Interviewer: The target is a helix-turn-helix type 11 domain-containing protein from Gammaproteobacteria: MGNHAWVERDDLMIFFLCKFGVENSPLSKQEIADKIGVSLGSVSYRIGNFNAINGVGSATNFAKLSLKVHEQYSNFSIQKLKAIAFT

The starting antibody Fv is: VH: QVQLQQPGSELVRPGASVKLSCKASGYTFTKHYIHWVKQRPGQGLEWIGNIFPESRKTNYNEKFKRKATLTVDTSSNTAYMELSSLTSEDSAVYFCTVRGGLYWGQGTSVTVSS VL: DVVMTQTPLSLPVSLGDQASISCRSSQSVLRGNGEYFLHWYLQKPGQSPKLLIYKASNRFSGVPDRFSGSGSGTDFTLKISRVEAEDLGVYFCSQNDYGSLTFGGGTKLEIK

Folding the sequences together gives this model.
């Protein structure tokens, strides 16, 4: 579960889920997990990184990749982020 | 326990600038966005912007992009907001807040007096 | 650009009454783990906002159980079961969209 090597595209999909929710996602949470190659639980855990960055969850630690994705894309529109995250 | 300390008031002249401070304690300052919020008398709350202290990355409400400049001093765990070219419309209470609005400073009352 | 709309703007009550305040968002505030990042605050004159309810329905530490939050999607409600004098002030909701904070316009809870 903790052995996946996360890359920017993975965190873009996760960040899209955080910001706009499953309702607006082209892929279900399970489909995103399958595309990344992790469990559904790992997707939920990775969402926790973005919650920690924003101070809205219980966790206080986060991956530096997640921070970079947040910083670079937090002001992107739903259409723009969708296009780059879900090629 | 999270605490955000802000000075109580600032009296400034039109056209001048003011630099407001927010000194943080009780959490890891570098790891959380700090947000600034404006409230004019009898009015609601307006988000001005935020800064991530570790990276110093800032995000601004477009309305305030030419008015406010957000900085931090990580050695003193202090965030700053500079307001420029002050007018009477800038007279307000300015709050800092962290953890997405879970903890708030007491606010600084800025009075722009001709 | 999430817009938060509160109703009513003013809510006159008698002490002991139930009060109900509504907050509606222009977009769903449902986030990736099924949580609503919608919060409720009370602001008394001359004070900072004080957190009452976080994530739509969770009472913050020290908040009396007469305060409750509910709702889903875009429609949220704060209820006060028995208004006390210390509950008077301006209530507002907020949302966090992993970037900005957006606030409702406020509801003044006041004595008739």

Every structure and binding outcome here is a computed prediction, not a measurement.

The first design puts tyrosine in place of both H:Asn59 and L:Glu35, numbering sequentially along the heavy (H:) and light (L:) chains and leaving target residues unprefixed. What happens?

Designer: Predicted binding is about unchanged, so the parent sequence stays. H:Tyr59 still rests against Asn75 but drops the hydrogen bond, and L:Tyr35 gives up only a faint contact with Asn51.

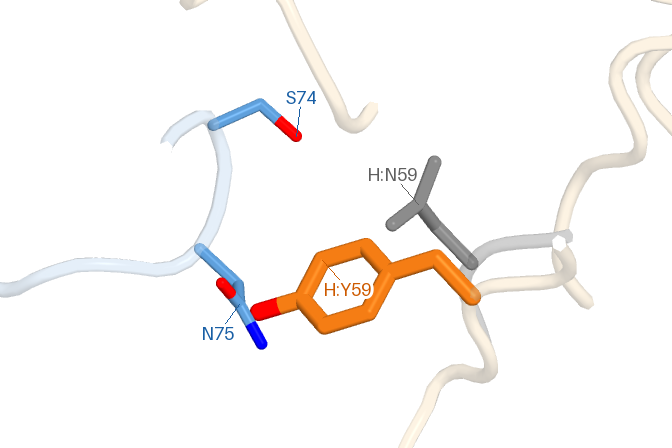
Tyrosine in place of H:Asn59 near Ser74 and Asn75, with the old side chain gray, the new orange and target residues blue. Here and below, any dashes link polar atoms that lie close in one sampled model; the text follows the consensus of the predictions, so the two can differ.

Interviewer: What about tryptophan in place of H:Ser55 and serine in place of L:Glu35?

Designer: They are predicted to impair binding severely, leaving no reliable pose. H:Ser55 hydrogen-bonds to Glu71 in the parent sequence, where a bulky ring may not fit.

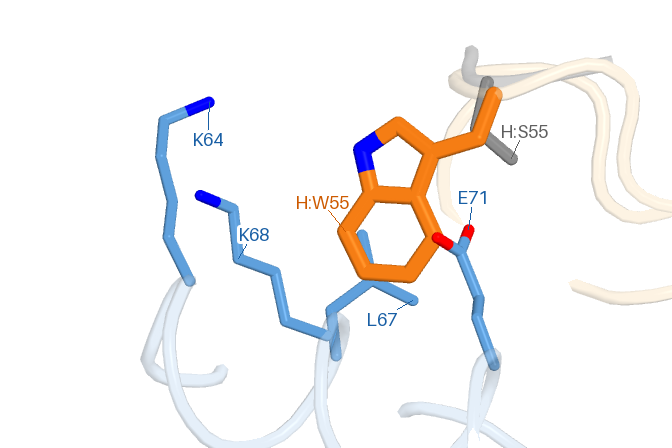
Tryptophan in place of H:Ser55, overlaid on the parent pose near Leu67 and Glu71.

Interviewer: And aspartate in place of L:Asn33, glycine in place of L:Asn96 and arginine in place of L:Tyr98?

Designer: Predicted binding is greatly impaired, and the placement is uncertain. L:Tyr98 normally nestles against Phe15, Cys18 and Phe50, which probably disfavor a charge. L:Asn33's hydrogen bonds to Lys29 and Ser44 are also at stake.

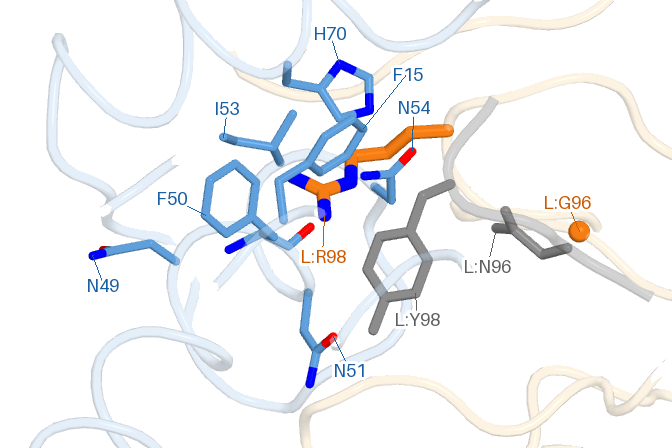
Arginine in place of L:Tyr98 and glycine in place of L:Asn96, overlaid on the parent pose near Phe50 and Asn54.

Interviewer: Tryptophan in place of L:Arg31, with leucine in place of L:Glu35?

Designer: This design is also expected to impair binding sharply. Losing L:Arg31's hydrogen bond to the Lys19 backbone may contribute, but no dependable structure shows it.

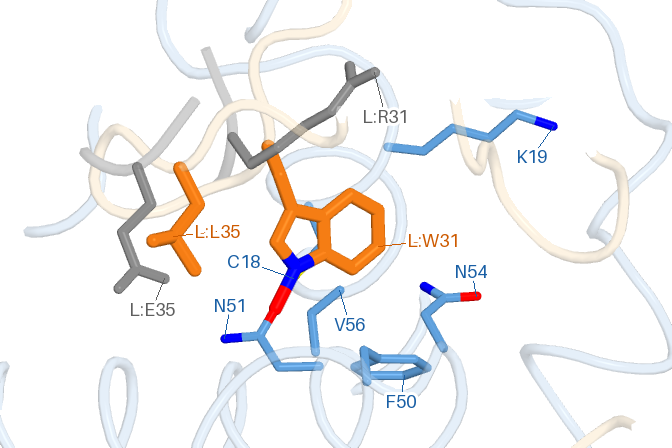
Tryptophan in place of L:Arg31 and leucine in place of L:Glu35, with Lys19 and Asn51.

Interviewer: How about tyrosine in place of both H:Lys57 and L:Asp97, plus leucine in place of L:Phe37?

Designer: Together they greatly impair predicted binding, and the pose is unresolved. H:Lys57 originally bonds to Glu71, L:Asp97 forms a salt bridge with Lys19, and L:Phe37 touches Val56. Any of these could matter.

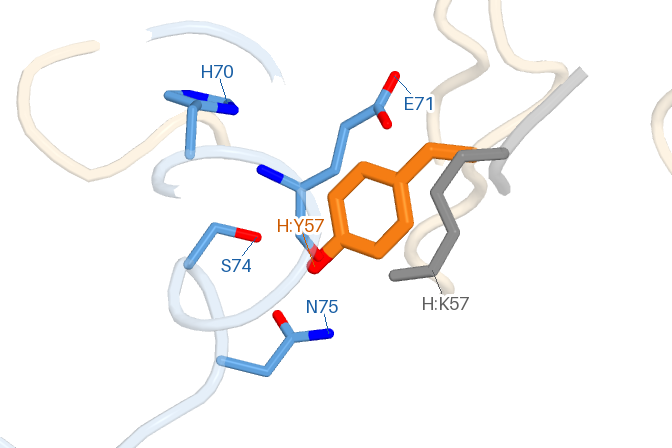
Tyrosine in place of H:Lys57, overlaid on the parent pose near Glu71 and Asn75.

Interviewer: Isoleucine in place of H:Glu54 and glutamate in place of H:Lys57?

Designer: A large impairment is predicted, without a trustworthy pose. H:Glu54 has no stable contact to lose, but H:Lys57 lies against Glu71, which might repel another acid.

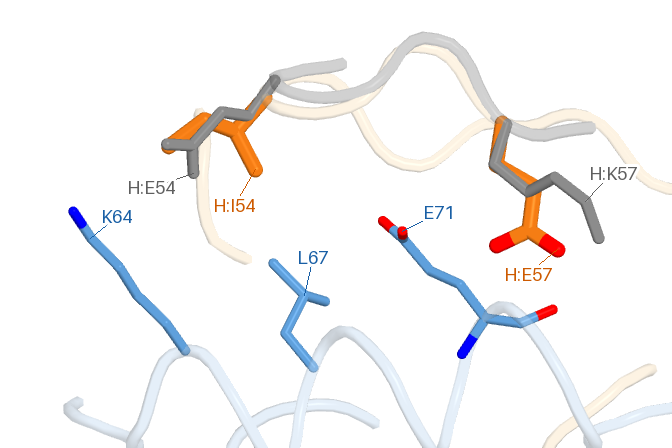
Glutamate in place of H:Lys57 and isoleucine in place of H:Glu54, with Leu67 and Glu71.

Interviewer: What comes of leucine in place of L:Gly32 and threonine in place of L:Asp97?

Designer: They are predicted to impair binding heavily, with no clear placement. Leucine may crowd the spot where glycine's backbone bonds to Leu17, and threonine cannot form the Lys19 salt bridge.

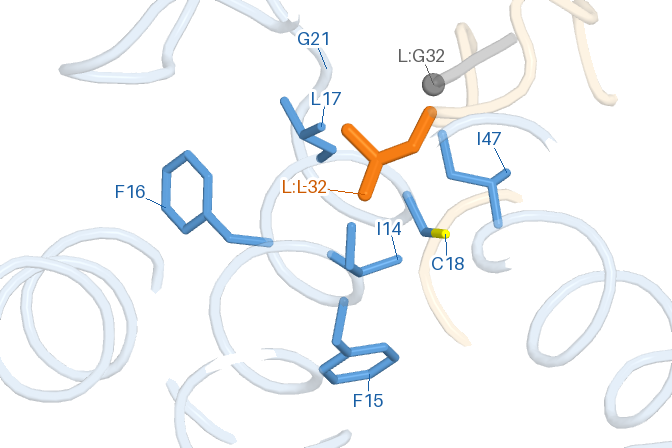
Leucine in place of L:Gly32, overlaid on the parent pose near Leu17 and Cys18.

Interviewer: And phenylalanine in place of both L:Arg31 and L:Tyr98, with leucine in place of L:Asp97?

Designer: Predicted binding is impaired, though less drastically. The pose is uncertain, but the edits remove polar groups from residues that bond to Lys19 and Asn51.

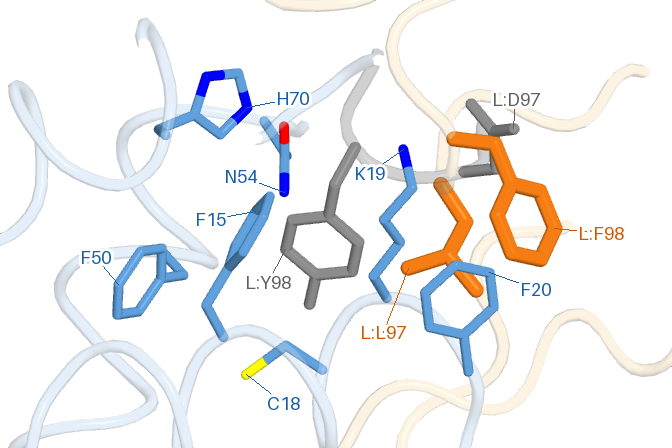
Phenylalanine in place of L:Tyr98 and leucine in place of L:Asp97, with Phe15, Lys19 and Phe50.

Interviewer: Leucine in place of H:Phe52 and serine in place of L:Lys55?

Designer: The pair strongly impairs modelled binding and yields no reliable structure. Smaller side chains may lose H:Phe52's packing against Phe62 and Leu67, and L:Lys55's reach to the Val56 backbone.

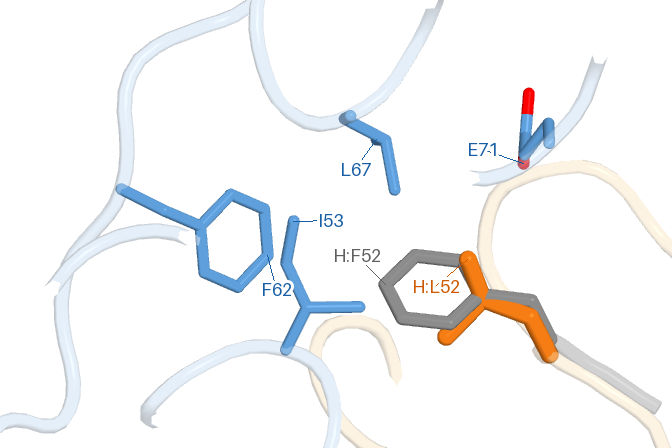
Leucine in place of H:Phe52, with Phe62 and Leu67.

Interviewer: What about arginine in place of H:Lys31, phenylalanine in place of H:Tyr33 and glutamine in place of H:Leu102?

Designer: This is predicted to improve binding and becomes the parent sequence. H:Arg31 keeps the Phe62 contact, H:Phe33 stays against Ile53 and His70 without the hydrogen bond, and H:Gln102 loses a glancing contact with Gly55. H:His32 now meets Thr60, while H:Arg99 loses its Gly55 bond. These shifts do not clearly explain the gain.

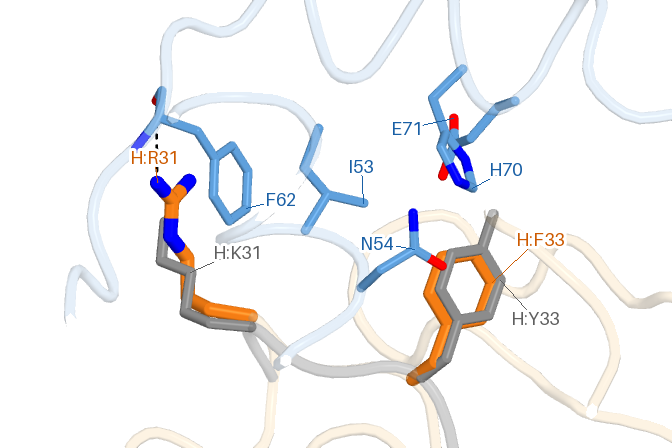
Phenylalanine in place of H:Tyr33 and arginine in place of H:Lys31, with Ile53, Phe62 and His70.

Interviewer: Glycine in place of H:Phe33 and tyrosine in place of H:Glu54?

Designer: Predicted binding improves greatly, and both edits carry forward. Where glutamate only grazes Leu67, tyrosine lies against Lys64, Leu67 and Glu71, a helix face that plausibly suits a broad ring. Glycine gives up Ile53 and His70, but H:Phe52 shifts from Leu67 to His70, perhaps using the freed room. Neither edit can be credited alone.

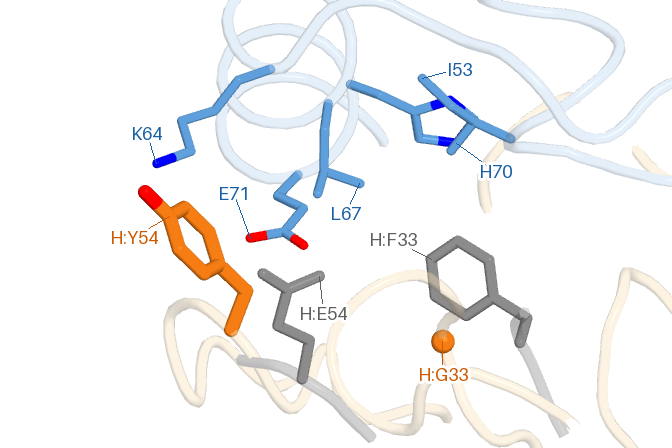
Tyrosine in place of H:Glu54 and glycine in place of H:Phe33, with Lys64, Leu67 and His70.

Interviewer: And leucine in place of H:Gly100, with arginine in place of L:Tyr98?

Designer: They are expected to impair binding severely, and the pose is unresolved. Leucine could disturb H:Gly100's backbone bond to Asn54, while arginine removes the ring beside Phe15 and Phe50.

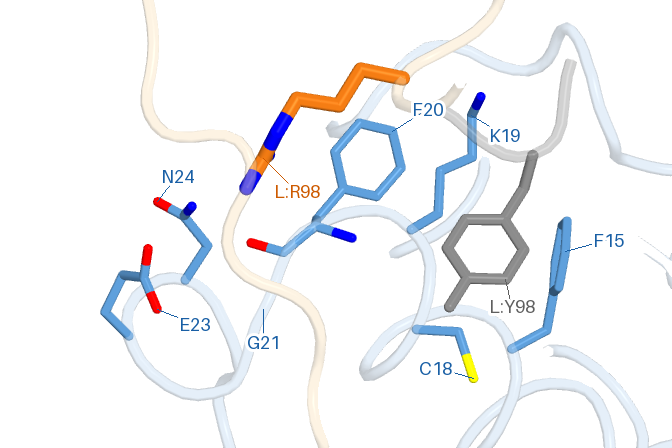
Arginine in place of L:Tyr98, overlaid on the parent pose near Phe15, Cys18 and Lys19.

Interviewer: What if arginine in place of L:Tyr98 comes with threonine in place of L:Ser28?

Designer: Again, predicted binding is greatly impaired. Threonine, like serine, merely brushes Glu23, so suspicion falls on arginine. It still reaches Phe15, Cys18 and Lys19 and bonds to the target backbone, but probably buries a positive charge among nonpolar groups and beside a lysine.

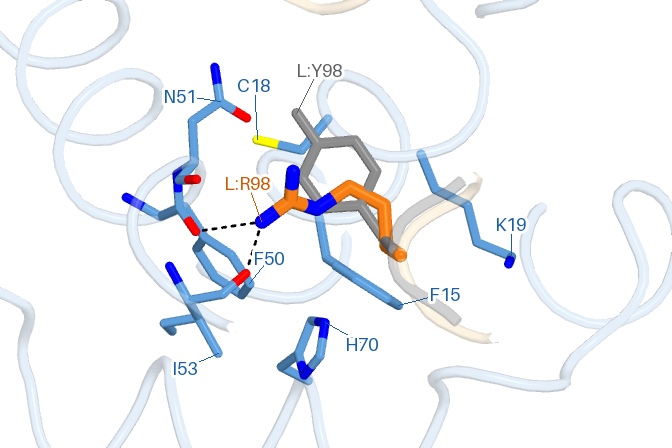
Arginine in place of L:Tyr98, with Phe15, Lys19 and Phe50.

Interviewer: Threonine in place of H:Pro53 and isoleucine in place of H:Lys57?

Designer: These are predicted to improve binding and join the parent sequence. Isoleucine keeps the Gln72 contact without lysine's hydrogen bond to Asn75. Threonine lightly touches Glu71, where proline has no steady contact, and H:Ser55 now packs against Glu71. Replacing proline may let the loop settle, though the edits are not separated.

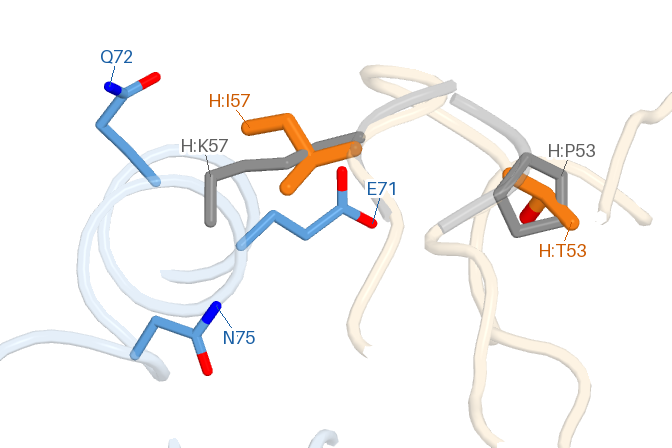
Isoleucine in place of H:Lys57 and threonine in place of H:Pro53, with Glu71, Gln72 and Asn75.

Interviewer: How about asparagine in place of H:Tyr54, tryptophan in place of H:Ile57 and isoleucine in place of L:Tyr98?

Designer: That sharply impairs predicted binding, with no dependable pose. The rings against Leu67 and Phe50 both disappear, and tryptophan may crowd Gln72.

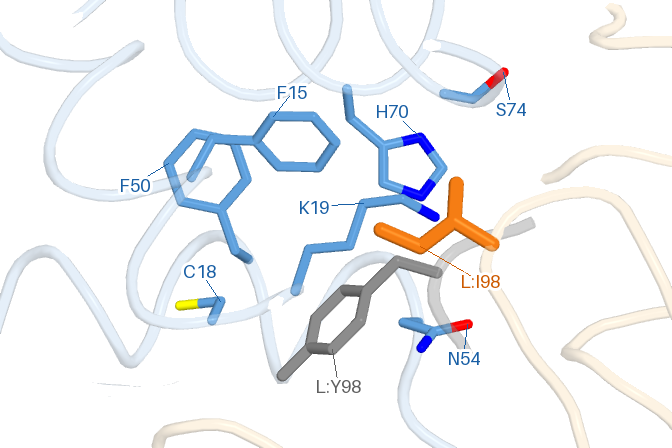
Isoleucine in place of L:Tyr98, with Phe15, Phe50 and His70.

Interviewer: Tyrosine in place of H:His32 and phenylalanine in place of L:Asn96?

Designer: They are predicted to impair binding greatly. H:Tyr32 trades Phe62 for Ile53, and L:Phe96 leans on Asn54 instead of bonding to its backbone. H:Arg99 also loses its bonds to Gly57 and Ala59, suggesting that the added bulk disturbs the fit along that target loop.

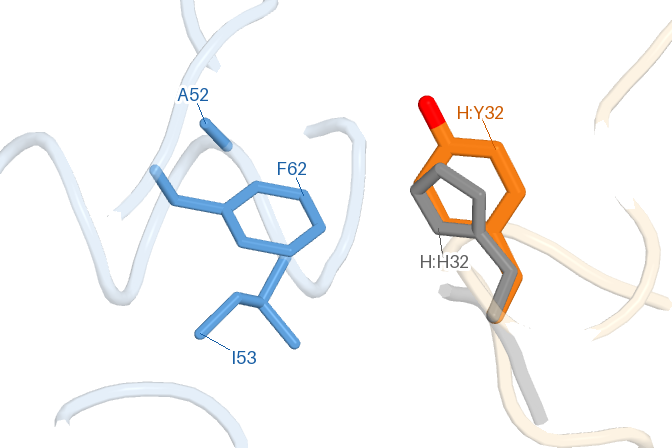
Tyrosine in place of H:His32, with Ile53 and Phe62.

Interviewer: Which design is best overall?

Designer: The one carrying H:Arg31, H:Gly33, H:Thr53, H:Tyr54, H:Ile57 and H:Gln102, with the light chain unchanged. Its interface is modelled confidently, and predicted binding is greatly improved over the start: VH: QVQLQQPGSELVRPGASVKLSCKASGYTFTRHGIHWVKQRPGQGLEWIGNIFTYSRITNYNEKFKRKATLTVDTSSNTAYMELSSLTSEDSAVYFCTVRGGQYWGQGTSVTVSS VL: DVVMTQTPLSLPVSLGDQASISCRSSQSVLRGNGEYFLHWYLQKPGQSPKLLIYKASNRFSGVPDRFSGSGSGTDFTLKISRVEAEDLGVYFCSQNDYGSLTFGGGTKLEIK

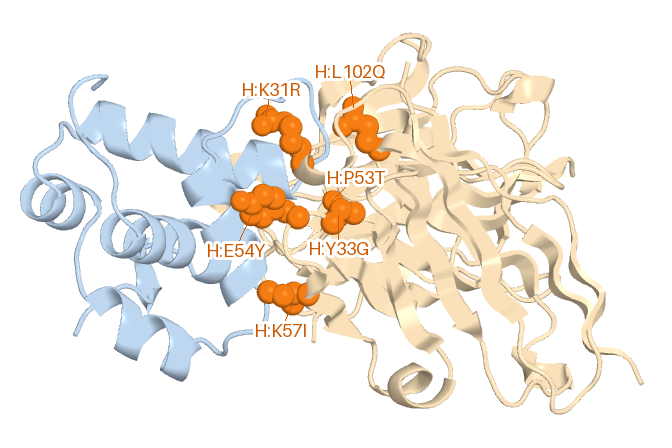
The final complex, with the target pale blue, the binder pale orange and changed side chains as orange spheres.

Interviewer: What does this target want from a binder?

Designer: On the light chain, the predictions favor L:Tyr98, with its ring against Phe15, Cys18 and Phe50 and a hydrogen bond to Asn51. Compact polar residues support it: L:Asn33 at Ser44, L:Asn96 at Asn54 and L:Asp97 at Lys19.

On the heavy chain, they favor aromatic H:Phe52 and H:Tyr54 along the helix bearing Leu67 and His70, together with tiny H:Gly33 and nonpolar H:Ile57. Small polar H:Ser55 and H:Asn59 bond to Glu71 and Asn75, though the latter bond seems dispensable. H:Arg31 and H:His32 cover Phe62, while H:Arg99 and H:Gln102 bond to the loop backbone around Gly57.

They disfavor replacing L:Tyr98 or L:Asp97, an acid at H:57, and added bulk at H:Ser55, H:Gly100, L:Gly32 or L:Asn96, although each warning rests on designs with combined edits.